# Nanobody variants against a glutamate-rich helix of peptidyl-tRNA hydrolase

One glutamate, near the start of a helix in this bilaterian peptidyl-tRNA hydrolase, meets all three binding loops of our starting nanobody. The structures and outcomes described here are all computed, not measured.

Target sequence: MTSLVQYVVVRGDLYHKMKWPIGAMIAQACHACTSIICLYKDDPNVLEYTADLDNMRKVVLEAKDEENLCSLAEALQQNDVDSKLWIEQPENIATCLVTKPYKKEDVQRFFKNLKLFK

Starting nanobody: DVQLVESGGGLVQPGGSLRLSCAASGFQFRWWLMGWFRQAPGKEREFIGAITGSGSGQWYAYSEKGRFTISRDNSKNTLYLQMNSLRPEDTAVYYCAAAPGYDLEEQAFLYWGQGTLVTVSS

Predicted starting complex, target first:
């Protein structure tokens, strides 16, 4: 049995520099995570991940800014890693990037240099 | 399909100047950190410098900052390297490369050009 994890990358500058309230930051992650599970509801990884509702592991990381988040999203797409980039309205800005559940070893190379969101 | 194509290399005398260009396509150039590397004959490829998507951050290898300037024009999807006060030891194949994020290690650069040869000789 493999342990699946979901990577969640939030924009650190929204919180640290632009002083978005922590609740707004949490909402971005919630939006992205809900969206991707719904979009991929029949995916074998999603089905395996959600079969144990008490152990849906996430790694929450921070990107430095919008450039970081958007280039990472594009790199994932071009390497066939399924992800969702959340675009917040009315600002029309990227705020959070989330992957489908994957084995850590299959995707961790894209995230090794990002730090935990604190 | 991502492409990076360098141009502007050639033969130049010591003390001369040269401007390299890197035309980018197949990705959202404005989001990506762009870098320049070079490889002299028989040597390891080495980092020259890098510039953030917006141009707001720049990094240069040790002694190159005073002679080399990196710039970009996001409206033309083009990266530039202005090289001044060229020396014979600057002779190398010059590569542009693109990375997601701000990691400057060579292995973080996912896309590479074919290279353009710069020869500094009298």

Numbering runs sequentially along each chain, without an antibody scheme. The glutamate is target Glu67, and its helix continues through Ser71, Glu74 and Gln78. Every edit is in the binder, and each trial builds on, and is compared with, the best design so far.

## Trial 1: p.Trp32His and p.Tyr102Arg

The predicted effect of p.Trp32His with p.Tyr102Arg is weaker binding, so neither is kept. In CDR1, Trp32 lies against target Ser71, Glu74 and Ala75 and hydrogen-bonds to Glu74. In CDR3, Tyr102 covers target Lys64, Asp65 and Asn68 and hydrogen-bonds to Asp65 and Glu67. The variant cannot be placed reliably, and the two effects cannot be separated.

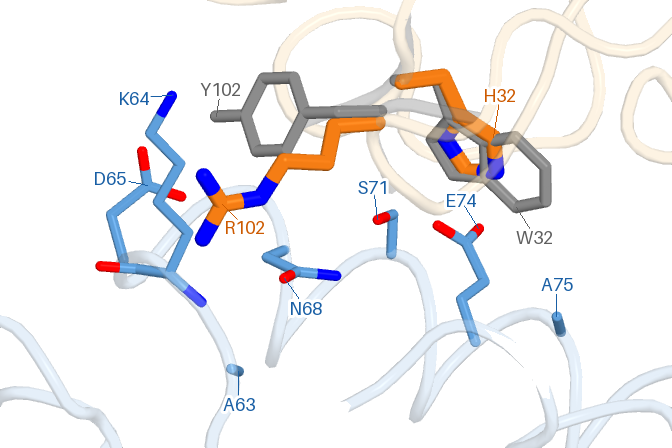
Edits p.Trp32His and p.Tyr102Arg on the earlier pose, with old side chains gray, new ones orange and target residues, including Asp65 and Glu74, blue. In every panel, a dashed line is a polar contact in that particular model; a bond that most other predictions lack is treated as absent in the text.

## Trial 2: p.Thr52Asn

If the binder takes on p.Thr52Asn, its predicted engagement is greatly enhanced, and the edit is carried forward. Thr52 in CDR2 only grazes target Glu67, whereas asparagine hydrogen-bonds to it. The amide probably reaches a carboxylate that the shorter threonine cannot.

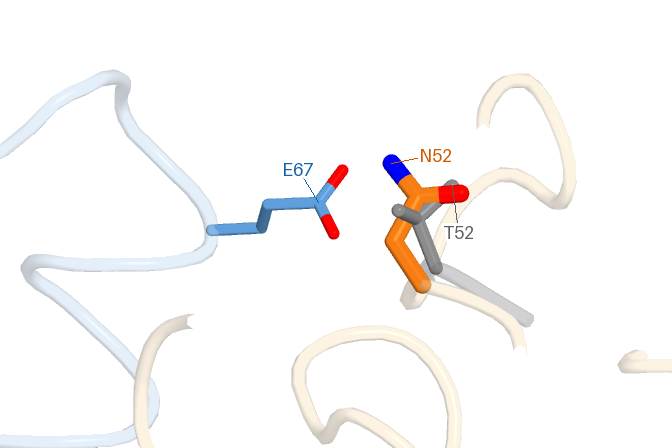
Edit p.Thr52Asn beside target Glu67.

## Trial 3: p.Ser54Arg

The modeled complex suggests that p.Ser54Arg loosens binding sharply, so serine stays. The CDR2 backbone keeps its hydrogen bond to target Glu67, and arginine adds packing against that oppositely charged residue. These contacts do not explain the loss.

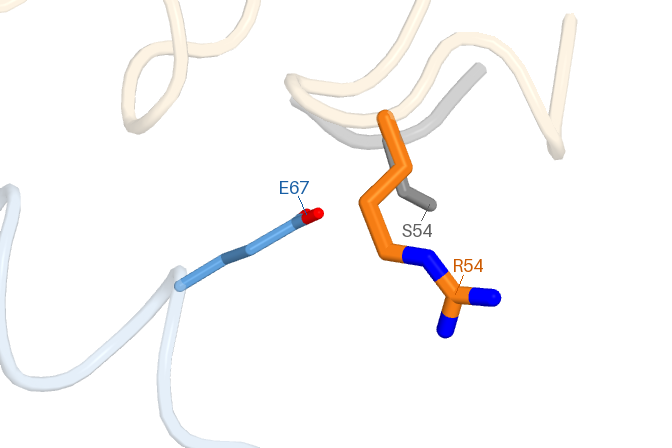
Edit p.Ser54Arg beside target Glu67.

## Trial 4: p.Asp103Ser

With p.Asp103Ser, the nanobody is expected to bind less avidly, and aspartate is retained. Either side chain at this CDR3 position rests against target Asn113. Losing a negative charge near target Lys112 may be the cost.

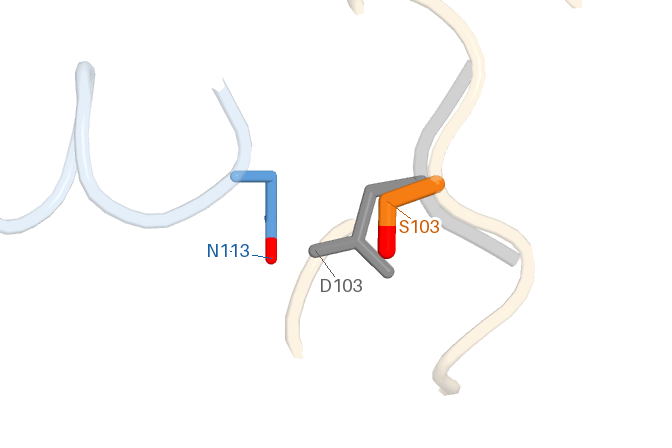
Edit p.Asp103Ser beside target Asn113.

## Trial 5: p.Trp32Phe

When p.Trp32Phe is applied, predicted binding weakens greatly, and the edit is dropped. No dependable pose emerges. Phenylalanine is aromatic, but it offers less surface to target Ser71 and Ala75 and has no indole NH for Glu74, either of which could matter.

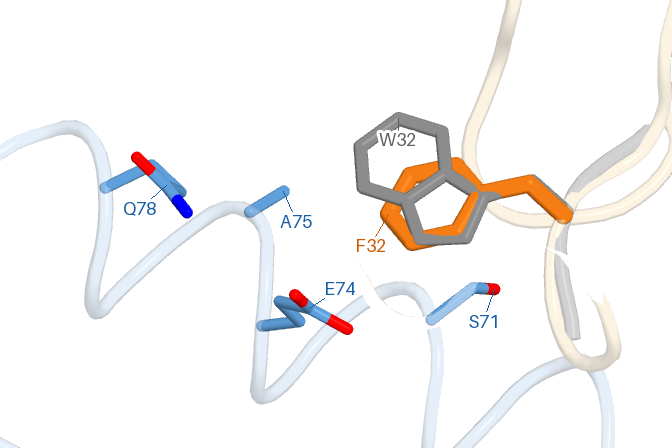
Edit p.Trp32Phe with target Ser71, Glu74, Ala75 and Gln78.

## Trial 6: p.Gly26Met and p.Phe27Tyr

Under p.Gly26Met and p.Phe27Tyr, computed affinity falls steeply, and both are set aside. In CDR1, the Gly26 backbone hydrogen-bonds to target Gln78, while Phe27 brushes target Glu74 and Gln78. The loop may need glycine's flexibility, but the new pose is uncertain and neither edit is tested alone.

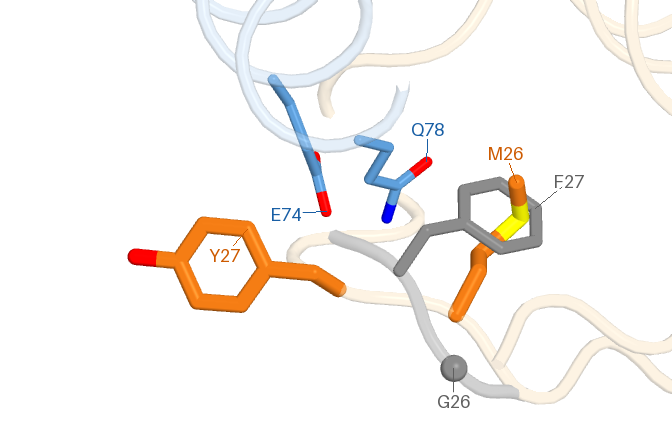
Edits p.Gly26Met and p.Phe27Tyr on the earlier pose, with target Glu74 and Gln78.

## Trial 7: p.Pro100Leu and p.Asp103Ser

Together, p.Pro100Leu and p.Asp103Ser weaken predicted binding greatly, so neither stays. Pro100 in CDR3 sits against target Ser71 and Ala75, and Asp103 against target Asn113; their replacements cannot be confidently located. The serine alone costs less, suggesting that proline's compact, rigid ring matters too.

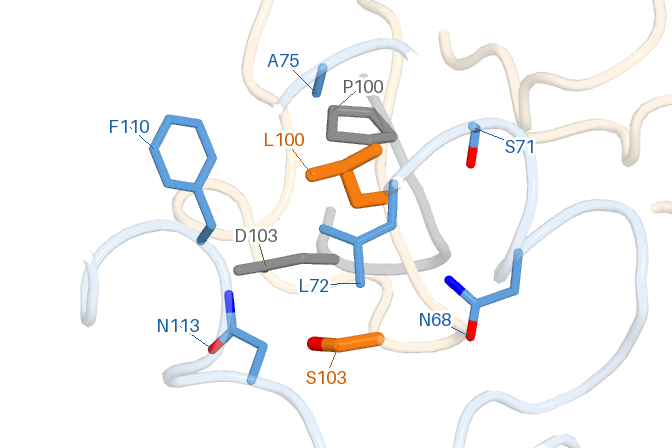
Edits p.Pro100Leu and p.Asp103Ser with target Ser71, Ala75 and Asn113.

## Trial 8: p.Trp31Ile and p.Trp32Phe

If the binder takes on p.Trp31Ile and p.Trp32Phe, its modeled engagement is badly impaired, and both tryptophans remain. Trp31 in CDR1 spans target Glu66, Glu67, Cys70 and Ser71, and Trp32 continues along the helix. Smaller residues probably cover it poorly, although the pose is unreliable and p.Trp32Phe is very costly by itself.

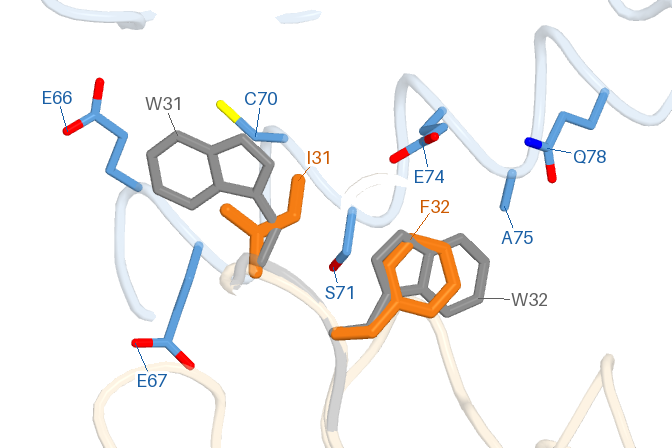
Edits p.Trp31Ile and p.Trp32Phe on the earlier pose, with target Glu67, Cys70, Ser71 and Glu74.

## Trial 9: p.Gln28Thr and p.Trp31Tyr

The modeled complex suggests that p.Gln28Thr with p.Trp31Tyr loosens binding, so the pair is not kept. Thr28 in CDR1 preserves the backbone hydrogen bond to target Glu74 and trades glutamine's packing for a side-chain bond. Tyr31 touches target Cys70 and Ser71 but no longer Glu66 or Glu67. Binder Asn52 also loses its bond to target Glu67, and the backbone bond to target Ser71 shifts from binder Gly101 to Pro100.

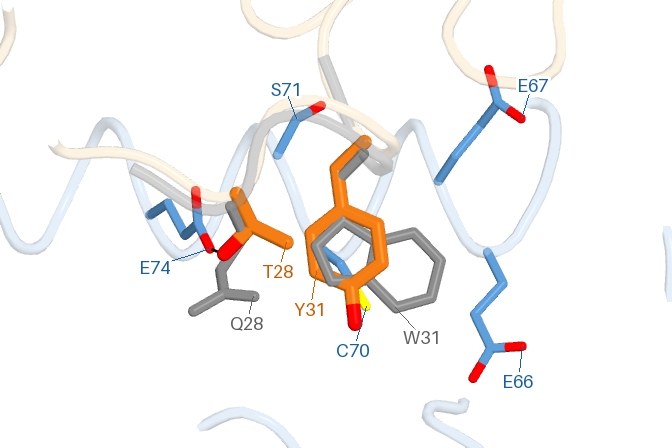
Edits p.Gln28Thr and p.Trp31Tyr with target Glu66, Glu67, Cys70, Ser71 and Glu74.

## Trial 10: p.Gln28Thr and p.Gln107Asp

With p.Gln28Thr and p.Gln107Asp, the nanobody is predicted to bind more avidly, and both are carried forward. Thr28 again bonds to target Glu74 through backbone and side chain. In CDR3, where Gln107 has no steady contact, aspartate forms a salt bridge with target Lys112. Either edit could supply the gain, but the result points toward Tyr31 as the liability in the previous trial.

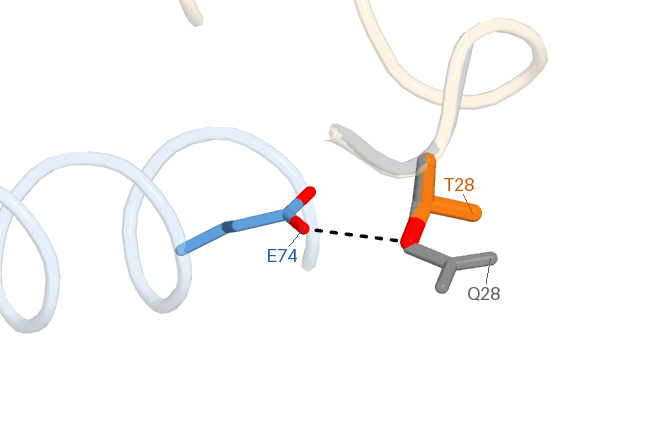
Edit p.Gln28Thr beside target Glu74.

## Trial 11: p.Trp31Gly

Under p.Trp31Gly, predicted affinity drops sharply, and the edit is discarded. Glycine has no side chain to replace the indole across target Glu66, Glu67, Cys70 and Ser71. That missing surface is the likely cause, though the model settles on no clear pose.

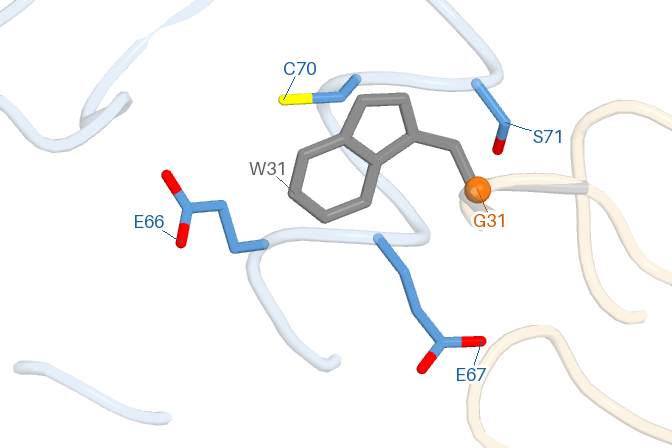
Edit p.Trp31Gly on the earlier pose, with target Glu66, Glu67, Cys70 and Ser71.

## Trial 12: p.Trp31Leu and p.Asn52Asp

The computed effect of p.Trp31Leu with p.Asn52Asp is much weaker binding, so neither is adopted. Their placement is uncertain. Leucine shrinks the surface offered to the helix, while aspartate replaces the amide that bonds to target Glu67 with a charge that may repel it.

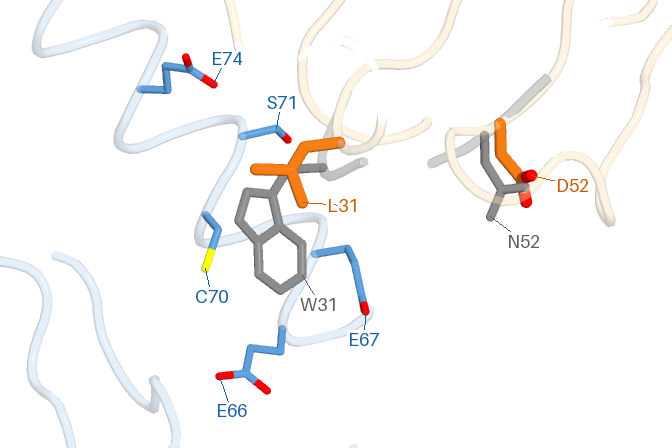
Edits p.Trp31Leu and p.Asn52Asp with target Glu66, Glu67, Cys70 and Ser71.

## Trial 13: p.Trp31Ile and p.Ser54Arg

If the binder takes on p.Trp31Ile and p.Ser54Arg, engagement is expected to suffer greatly, and both are dropped. The pair removes the broad indole and adds bulk where the CDR2 backbone meets target Glu67. No trustworthy pose results, and since the arginine is very costly alone, isoleucine's share is unknown.

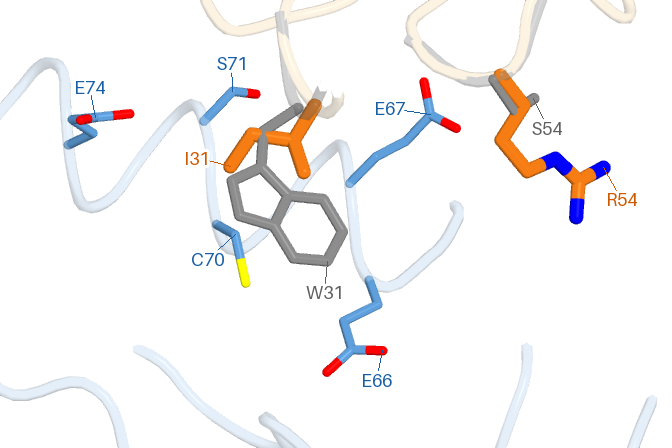
Edits p.Trp31Ile and p.Ser54Arg on the earlier pose, with target Glu66, Glu67, Cys70 and Ser71.

## Trial 14: p.Gly53Arg

Modeling suggests that p.Gly53Arg loosens binding severely, so glycine stays. Its backbone hydrogen-bonds to target Glu67, between binder Asn52 and Ser54. The variant has no convincing pose, but a long side chain plausibly crowds or distorts this close approach.

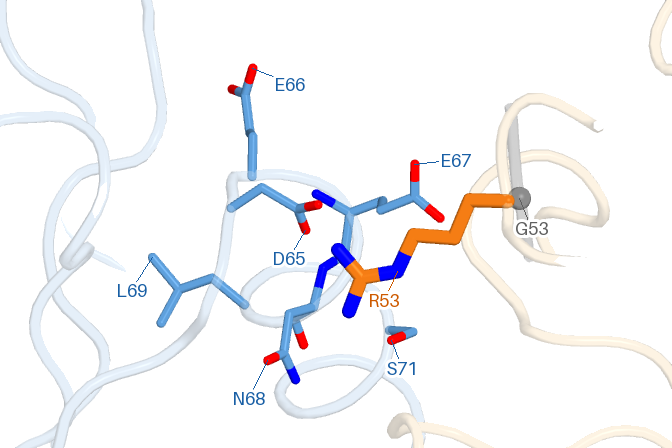
Edit p.Gly53Arg on the earlier pose, with target Glu66, Glu67 and Asn68.

## Trial 15: p.Phe27Ser and p.Leu110Gly

With p.Phe27Ser and p.Leu110Gly, predicted binding is far less avid, and neither is kept. Binder Phe27 only skims target Glu74 and Gln78, as CDR3's Leu110 does target Ala75, Asn79 and Phe110. Such light contacts do not explain the loss, and the new pose is unclear. These hydrophobic residues may support the binder's own loops.

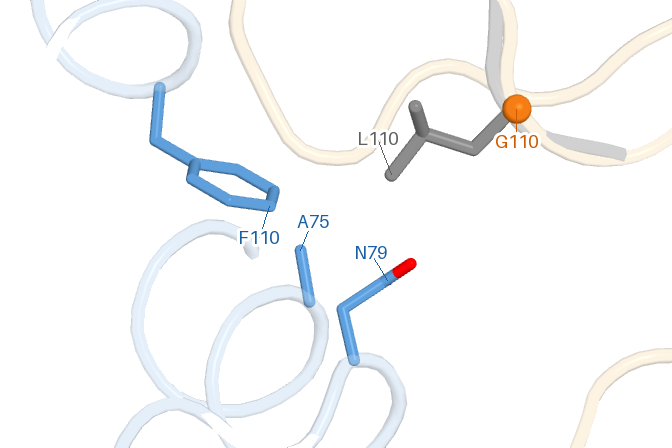
Edit p.Leu110Gly on the earlier pose, with target Ala75, Asn79 and Phe110.

## Trial 16: p.Asp103Phe

When p.Asp103Phe is applied, modeled binding weakens greatly, so aspartate remains. In the best design so far, Asp103 touches target Asn113 and forms a salt bridge with Lys112. Phenylalanine lies against target Asn113 and Leu114 but gives up the charge pair. Target Glu67 also loses its bonds from binder Asn52 and Gly53 and its packing with binder Tyr102, suggesting that the disturbance spreads.

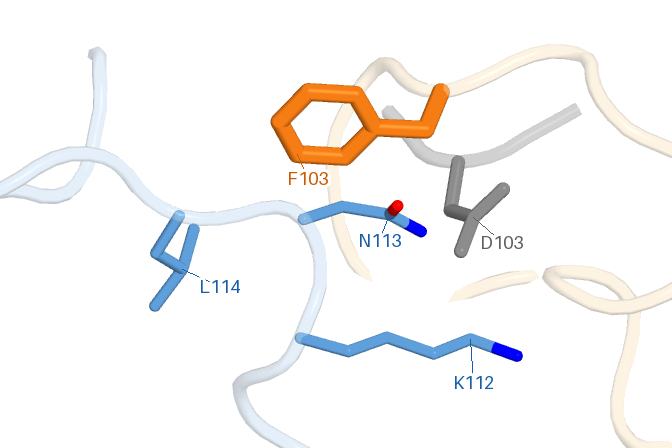
Edit p.Asp103Phe with target Lys112, Asn113 and Leu114.

## Trial 17: p.Trp31Tyr and p.Trp32Tyr

Under p.Trp31Tyr and p.Trp32Tyr, computed affinity goes down steeply, and the pair is set aside without a reliable pose. Tyrosines are aromatic and can donate hydrogen bonds, yet they apparently cannot stand in for both indoles along the target helix from Glu66 to Ala75.

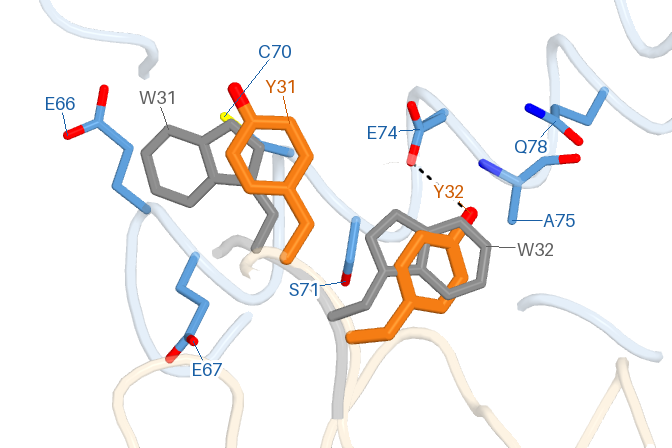
Edits p.Trp31Tyr and p.Trp32Tyr with target Glu67, Cys70, Ser71 and Glu74.

## Trial 18: p.Gly101Lys

The predicted effect of p.Gly101Lys is far weaker binding, so glycine is retained. The Gly101 backbone hydrogen-bonds to target Ser71. There is probably little room for lysine where CDR3 runs so close to the helix, though the variant's placement is unresolved.

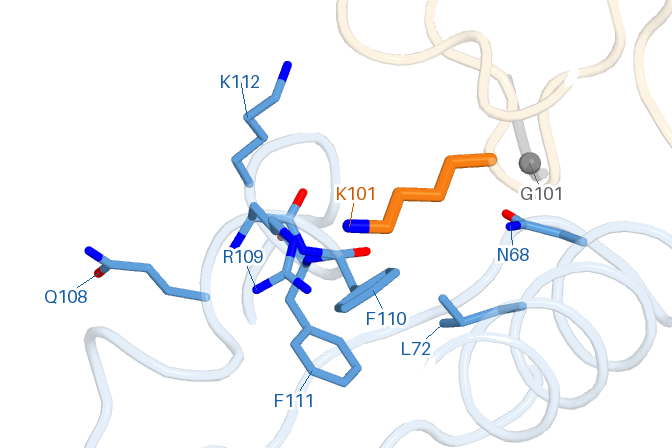
Edit p.Gly101Lys on the earlier pose, with target Asn68, Leu72, Phe110 and Lys112.

## Trial 19: p.Tyr102Gln

If the binder takes on p.Tyr102Gln, predicted engagement is greatly impaired, and tyrosine stays. Glutamine keeps only the contact with target Lys64, losing the packing on Asp65, Glu67 and Asn68 and both hydrogen bonds. Binder Trp31 trades target Glu66 and Glu67 for Glu74, and binder Asn52 loses its bond to Glu67. New contacts from binder Leu110 to target Phe110 and binder Tyr111 to target Asn79 evidently do not compensate.

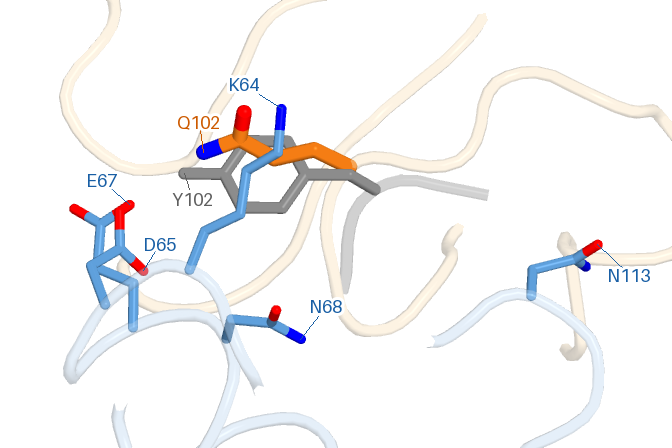
Edit p.Tyr102Gln with target Lys64, Asp65, Glu67 and Asn68.

## The design with p.Gln28Thr, p.Thr52Asn and p.Gln107Asp

The best design overall is that of trial 10. It is predicted to bind far better than the start, with moderate confidence in the modeled interface.

Final sequence: DVQLVESGGGLVQPGGSLRLSCAASGFTFRWWLMGWFRQAPGKEREFIGAINGSGSGQWYAYSEKGRFTISRDNSKNTLYLQMNSLRPEDTAVYYCAAAPGYDLEEDAFLYWGQGTLVTVSS

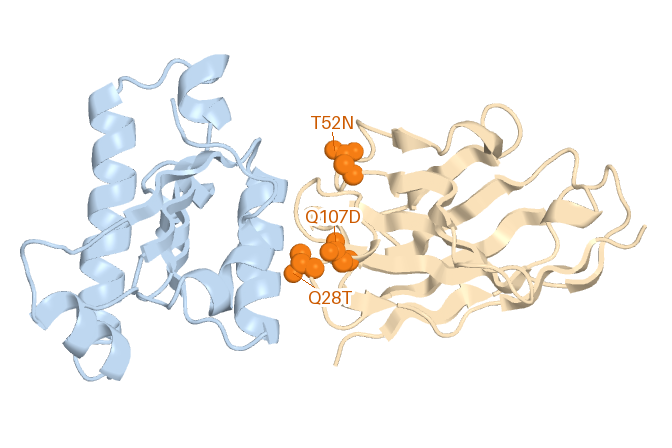
The final complex, with the target pale blue, the binder pale orange and side chains that differ from the start as orange spheres.

## What this target wants

Along the target helix, the predictions favor tryptophans at binder positions 31 and 32, with Pro100 alongside and Tyr102 at the helix's start. For the target's glutamates, they favor neutral hydrogen-bond donors: binder Asn52, Tyr102 and the Gly53 and Ser54 backbones for Glu67, and binder Thr28 and Trp32 for Glu74. Negative charge suits binder positions 103 and 107, facing target Lys112, although Asp107 is tested only together with Thr28.

The predictions argue against shrinking the aromatic residues, putting long side chains at binder Gly53 or Gly101, or removing the charge of Asp103. Acidic as the site is, every variant that adds arginine or lysine is predicted to bind less well, so well-placed donors and close packing look more useful here than added positive charge.